# Nanobody mutations against a bacterial GIY-YIG protein

The target is a bacterial GIY-YIG domain-containing protein: MARRPHYHVYVIELSKDVLLEPRFRKSNPDYVEGQPCVYVGMTGLDPDVRFDKHKAGIQANRYVTKYGLRLLPDLYEGFNPMRYEDAQAREVEIGIDLRSAGFGVWQA

The starting binder is a nanobody: EVQLVESGGGLVQPGGSLRLSCAASGRSFFVYLTAWYRQAPGKGRELVAGINIYGSTYYADSVKGRFTISRDNAKNTLYLQMNSLRPEDTAVYYCAAALLFNDDLSRLRPSDVDYWGQGTLVTVSS

Structure prediction before any mutation:
Amino acid sequence: MARRPHYHVYVIELSKDVLLEPRFRKSNPDYVEGQPCVYVGMTGLDPDVRFDKHKAGIQANRYVTKYGLRLLPDLYEGFNPMRYEDAQAREVEIGIDLRSAGFGVWQA
Amino acid sequence: EVQLVESGGGLVQPGGSLRLSCAASGRSFFVYLTAWYRQAPGKGRELVAGINIYGSTYYADSVKGRFTISRDNAKNTLYLQMNSLRPEDTAVYYCAAALLFNDDLSRLRPSDVDYWGQGTLVTVSS
Repeated sequence: MARRPHYHVYVIELSKDVLLEPRFRKSNPDYVEGQPCVYVGMTGLDPDVRFDKHKAGIQANRYVTKYGLRLLPDLYEGFNPMRYEDAQAREVEIGIDLRSAGFGVWQA
Repeated sequence: EVQLVESGGGLVQPGGSLRLSCAASGRSFFVYLTAWYRQAPGKGRELVAGINIYGSTYYADSVKGRFTISRDNAKNTLYLQMNSLRPEDTAVYYCAAALLFNDDLSRLRPSDVDYWGQGTLVTVSS
């Protein structure tokens, strides 16, 4: 019995200060200077709630806690909500697409 | 690489409406600054409307209140709803995408565009 779709992908803008993190740079060998830096994630929560948890350090990604600026809903709202497996696939695809446009991307 | 294909052009009477579509293939289209340009006979390309990755929109003064740009990232498609059409709106309409531009959309020049569609003709004639 399939569950009702309630998973969400989301994209958070990161301060470009994240480019000072060596692991972030290493994960983004094709980064184009001047392009945005973002975190791409997936959650069973409302993305606004998930962002607030990140900023509060609750089950958080450290780059989002330290560098997170705002959600970018125009990049993801049209996909949501999804079943878990579809959200997983979409999260990967968003990361690939953003990196191909020269963005700095972090995904957990 | 992104390939852009416009559709929805045609002949329409003044006061009529058309909806243009721009389907993108390849990578996600909406990671770019995206826009509609038009080129009237004997003139250069002019920016009509644009939308950036943050969802902010720009409209040329000549189309404000009549045209609406929108996008559907799940369908990888950019739209231009054109209402209250006038003979001076007659042009070939081009879909455009620019890889990087964090500046004001009103300053997006044709030379800043990385990908163009082939265009769709809109004729507004009584």

All structures and outcomes here are computed predictions, untested by experiment.

1. With the starting design as the reference, what do the binder mutations Y54D and L99P do? They are predicted to destabilize the complex. In the reference, Tyr54 in CDR2 hydrogen-bonds to target Glu13 and lies against it and Leu72, while Leu99 in CDR3 grazes target Gln35. The variant cannot be placed reliably. Aspartate may repel Glu13, or proline may distort CDR3.

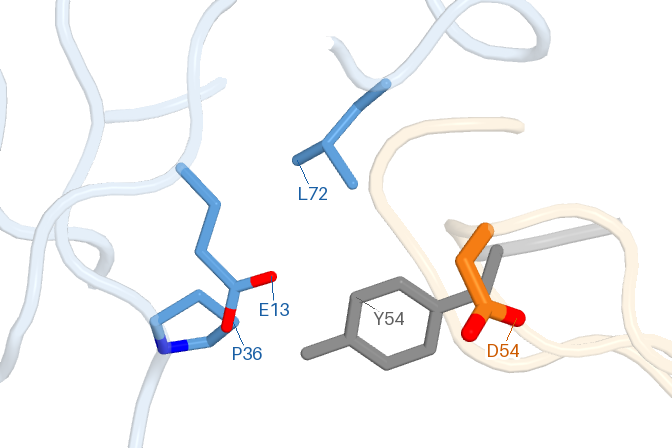
Y54D beside target Glu13, Pro36 and Leu72, with the old side chain gray, the new one orange and target residues blue. Throughout, dashed lines are the polar contacts of just the one model drawn; only those that persist from model to model count as bonds in the text.

2. How does Y54K fare alone? Predicted affinity is lower. Lysine could in principle pair with target Glu13, yet no dependable binding mode emerges. The tyrosine ring's contact with target Glu13 and Leu72 probably offers more than a complementary charge does.

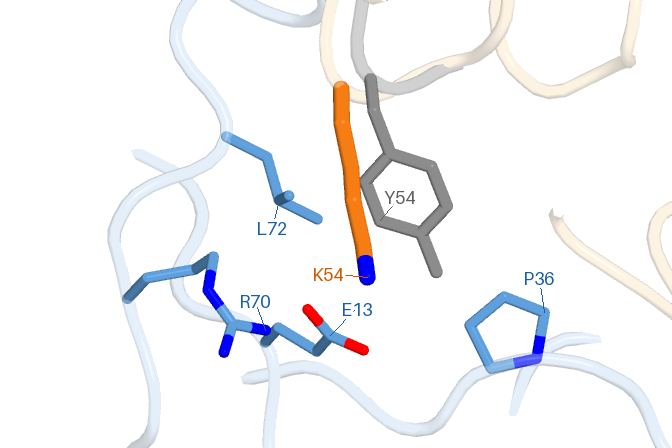
Y54K near target Glu13, Pro36, Arg70 and Leu72.

3. What follows from Y32N with N102D? The variant is predicted to bind worse, and its position is uncertain. Tyr32 in CDR1 rests against target Ala101 in the reference, whereas Asn102 in CDR3 has no lasting contact. Losing the ring is a plausible cause, but the added charge could also contribute.

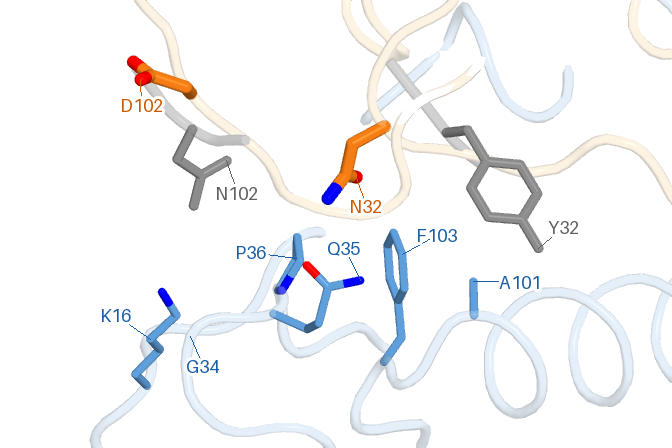
Y32N and N102D, overlaid on the reference pose, with target Gly34, Gln35, Pro36 and Ala101.

4. What happens with R27N and V31W in CDR1? The pair is predicted to destabilize the complex. Arg27 originally hydrogen-bonds to target Ser100, and Val31 nestles against Leu98 and Ala101 on the same helix. The variant finds no convincing fit, perhaps because tryptophan is too bulky or asparagine too short.

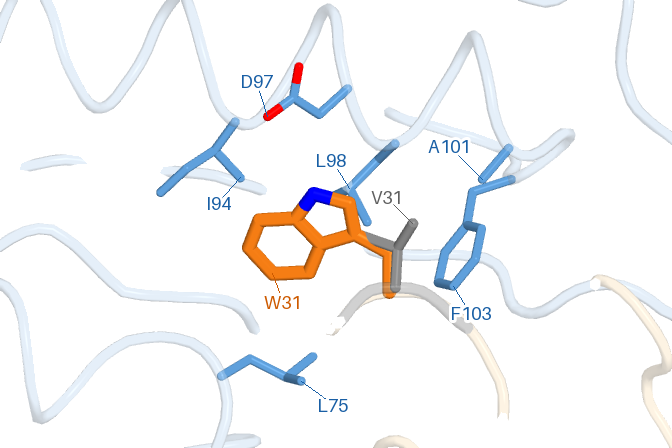
V31W among target Leu75, Ile94, Asp97, Leu98, Ala101 and Phe103.

5. How do G55S and L99P affect binding? Together they lower predicted affinity. Gly55 in CDR2 and Leu99 only brush target Asp74 and Gln35, respectively, yet the variant has no trustworthy placement. Proline's backbone restriction is a suspect, as in variant 1, though neither variant isolates it.

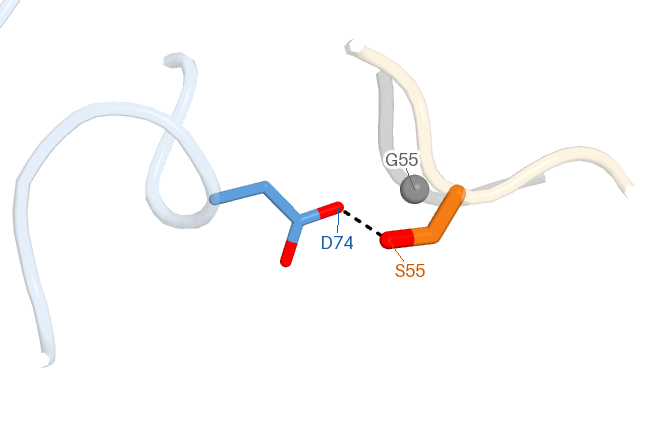
G55S next to target Asp74.

6. What about L99V with R107G, both in CDR3? Predicted affinity is essentially unchanged, so the reference stays. Valine skims target Gln35 just as leucine does, and neither arginine nor glycine at binder position 107 engages the target steadily.

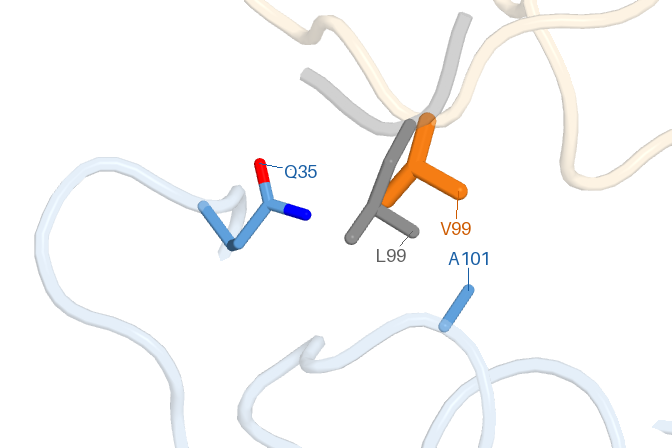
L99V near target Gln35 and Ala101.

7. Does V31L alone make a difference? It is predicted to bind worse. The fit of Val31 against target Leu98 and Ala101 gives way to an uncertain pose. Both side chains are hydrophobic, which suggests that shape matters here and that the longer leucine lacks room.

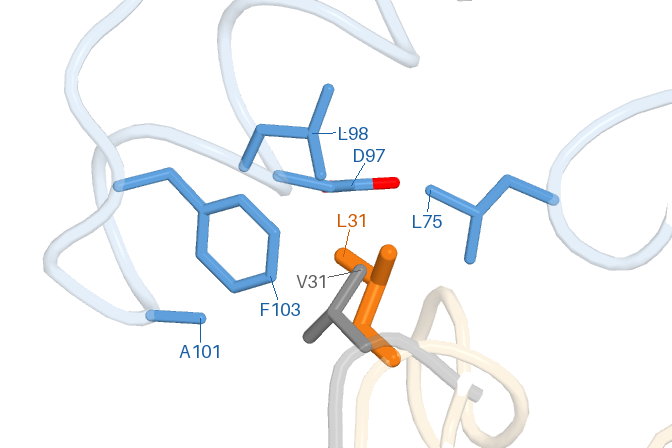
V31L with target Leu75, Asp97, Leu98, Ala101 and Phe103.

8. What comes of pairing L33T with L99V? This variant is predicted to bind better and becomes the reference. Val99 now makes a backbone hydrogen bond with target Gln35 and sits against Ala101. Nearby, binder Leu100 meets target Val32 and binder Asn102 hydrogen-bonds to the backbone of target Gly34, although binder Ala74 leaves target Phe79. Position 33 in CDR1 has no steady contact before or after. Since Val99 makes no such gains in variant 6, Thr33 may help CDR3 settle indirectly.

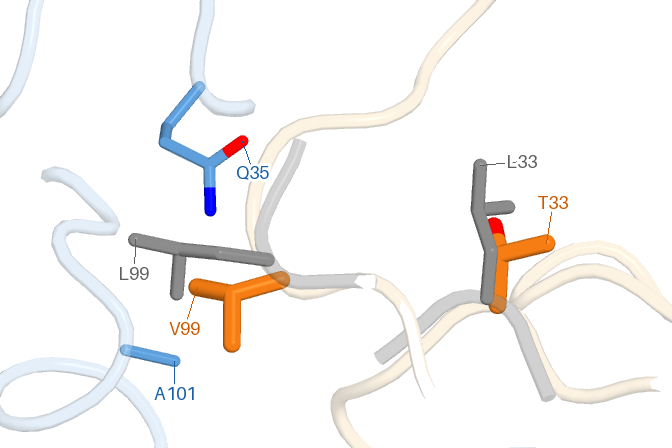
L99V and L33T, shown with target Gln35 and Ala101.

9. How does CDR1 respond to S28Y and F30Y? Predicted affinity is far lower, and no credible pose remains. In the reference, Ser28 touches and hydrogen-bonds to target Asp97, while Phe30 lies against target Leu75 and Phe79. A ring at 28 might crowd the helix, or the hydroxyl at 30 might be buried without a partner.

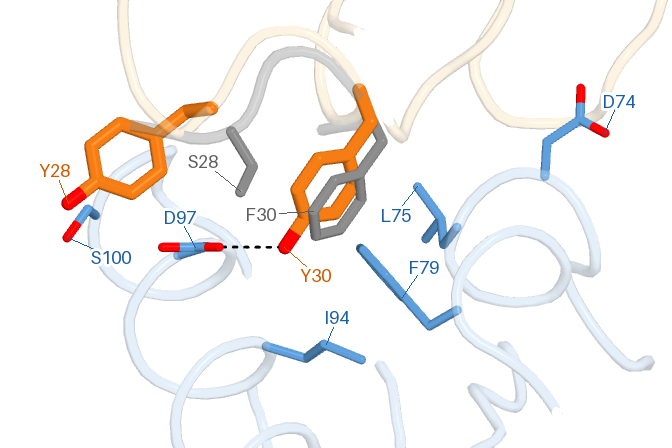
F30Y and S28Y near target Leu75, Phe79, Ile94 and Asp97.

10. What if I53Y accompanies the reversal V99L? The combination is predicted to destabilize the complex. Ile53 in CDR2 normally contacts target Leu75 and Phe103, and Val99 engages target Gln35 and Ala101; the variant's arrangement is unresolved. Tyrosine may be too large or polar for that hydrophobic patch, and leucine may undo the closer seating of CDR3.

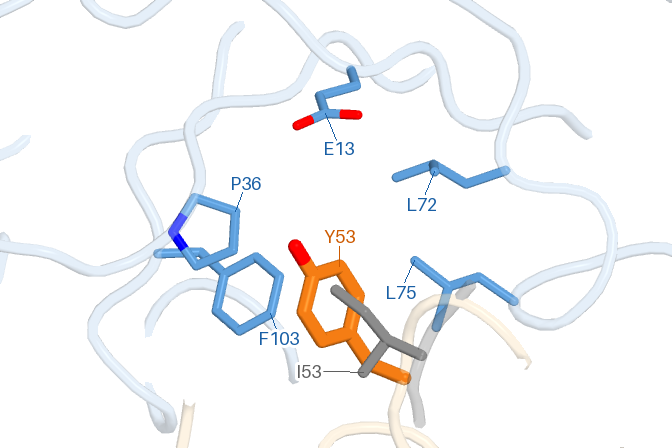
I53Y among target Glu13, Pro36, Leu72, Leu75 and Phe103.

11. What does G55H do alone? It is predicted to stabilize the complex and is carried forward. Gly55 has a backbone hydrogen bond with target Asp74 in the reference, whereas histidine both hydrogen-bonds to that residue and leans on it. The added polar surface apparently outweighs a lost contact between binder Val31 and target Ala101.

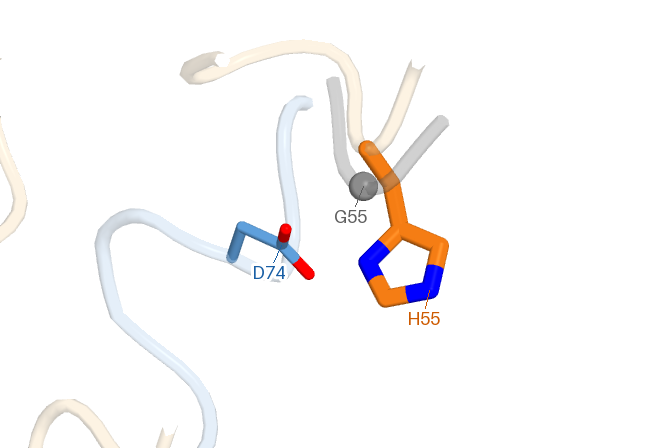
G55H beside target Asp74.

12. How does L100Q in CDR3 compare? Predicted affinity is higher, making this the reference. Leucine's contact with target Val32 is exchanged for packing and a hydrogen bond with target Gln35, plausibly because an amide suits this polar neighbor. Binder Arg27, Ile53 and Asn73 also gain packing against target Ser100, Pro36 and Phe79, respectively.

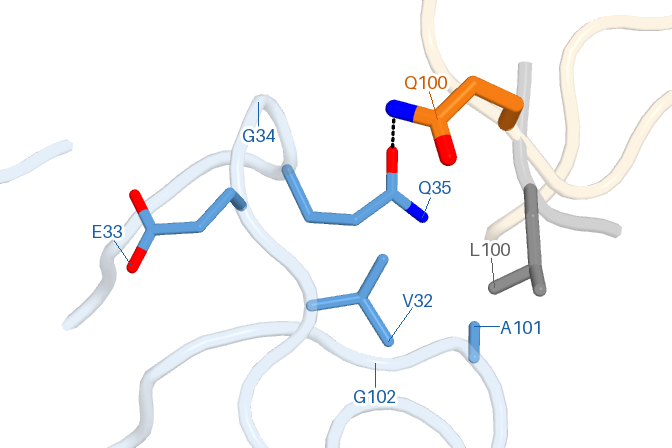
L100Q alongside target Val32, Glu33, Gly34 and Gln35.

13. What is the effect of S28L with F29I in CDR1? The variant is predicted to bind better, and both mutations are kept. Ser28 by now only grazes target Asp97, but leucine lies across Glu93, Ile94 and Asp97, with a backbone hydrogen bond to Asp97. Position 29 has no steady contact either way, so Leu28 is the likelier contributor, though it is not tested alone. Elsewhere, binder Phe30, Val31 and Tyr54 gain packing with target Ile94, Ala101 and Pro36, respectively, while binder Tyr32, Ile53 and Tyr54 lose it with target Ala101, Pro36 and Arg70.

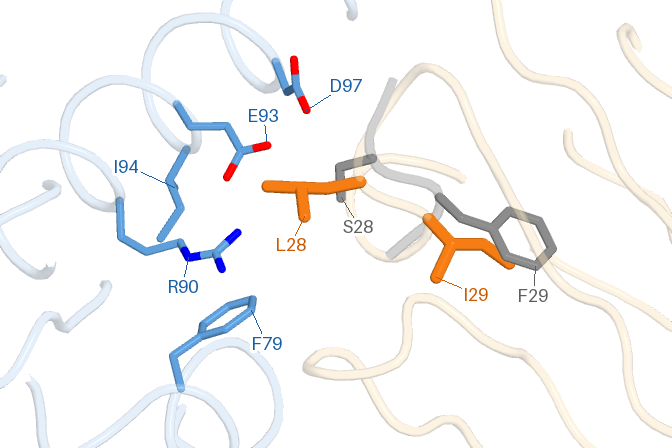
S28L and F29I with target Phe79, Arg90, Glu93, Ile94 and Asp97.

14. Where do R27E and V31Q lead? They are predicted to destabilize the complex severely. In the reference, Arg27 forms a salt bridge with target Asp97 and a hydrogen bond with Ser100, while Val31 fits against target Asp97, Leu98 and Ala101. The variant cannot be positioned with confidence. Glutamate probably repels Asp97, and glutamine may be too long and polar for valine's niche.

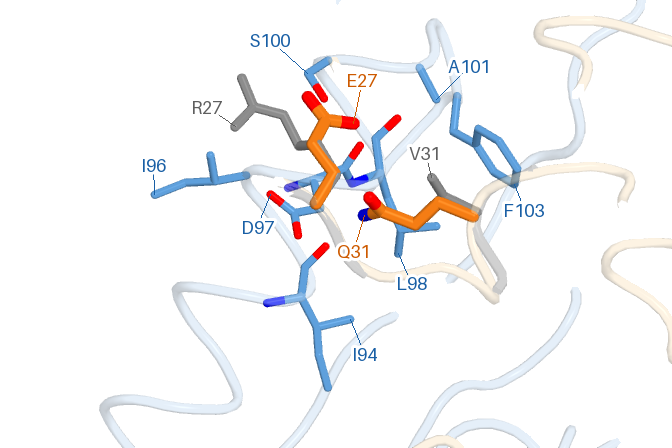
V31Q and R27E, overlaid on the reference pose, with target Asp97, Leu98, Ser100 and Ala101.

15. What results from Q100L and V113I in CDR3? This variant is predicted to bind worse. The hydrogen bond from Gln100 to target Gln35 disappears, leaving leucine in faint contact with target Val32 and Gln35. Position 113 has no stable contact in either form, and CDR1 and CDR2 both gain and lose contacts. Variant 12 points to the loss of glutamine as the probable cause.

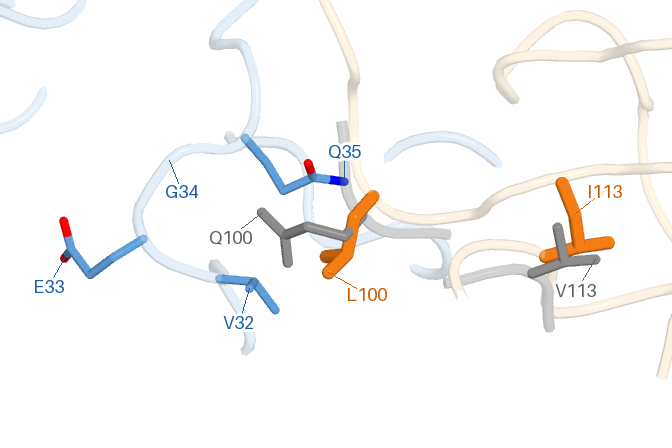
Q100L and V113I, shown with target Val32, Glu33, Gly34 and Gln35.

16. What do T34N in CDR1 and N52H in CDR2 bring? Predicted affinity is higher, and the variant becomes the reference. Neither position touches the target steadily before or after, and binder Arg71 loses its salt bridge with target Asp74. The contacts do not explain this result.

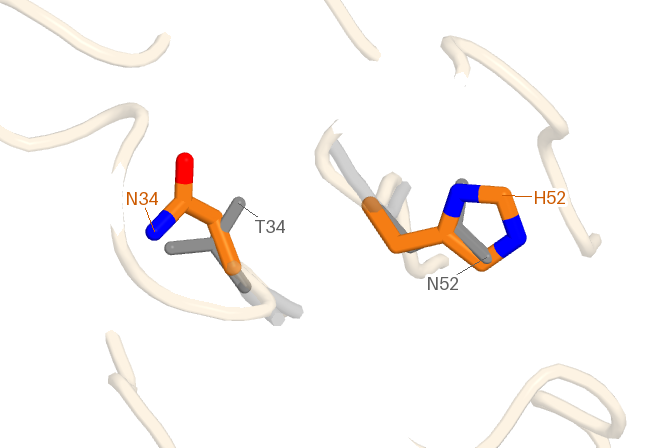
T34N and N52H, with no target residue near enough to draw.

Variant 16 is the best overall and is predicted to bind far better than the start, with a confidently modelled interface. It carries S28L, F29I, L33T, T34N, N52H, G55H, L99V and L100Q: EVQLVESGGGLVQPGGSLRLSCAASGRLIFVYTNAWYRQAPGKGRELVAGIHIYHSTYYADSVKGRFTISRDNAKNTLYLQMNSLRPEDTAVYYCAAAVQFNDDLSRLRPSDVDYWGQGTLVTVSS

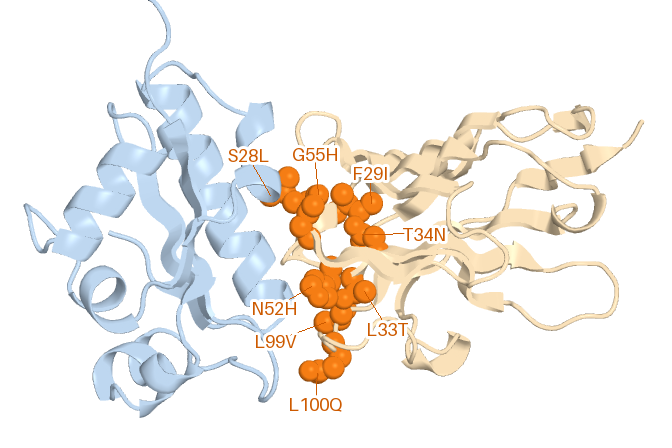
The final complex, with the target pale blue, the binder pale orange and side chains that differ from the start as orange spheres.

Along the target helix from Glu93 to Ala101, the predictions favor a binder with positive Arg27 opposite target Asp97, aliphatic Leu28 and compact Val31. Hydrophobic Phe30 and Ile53 cover the patch around target Leu75, Phe79 and Phe103, supported by framework Asn73 and Ala74. In CDR2, aromatic Tyr54 suits target Glu13, Pro36 and Leu72, and His55 suits target Asp74. CDR3 holds target Gln35 through polar Gln100 and backbone hydrogen bonds involving the small Val99 and Phe101.

The predictions disfavor lysine at binder position 54 and leucine at 31 or 100. Acidic residues at 27 or 54, tyrosine at 28, 30 or 53, tryptophan or glutamine at 31, and proline at 99 also look best avoided, although each is tested only alongside another mutation.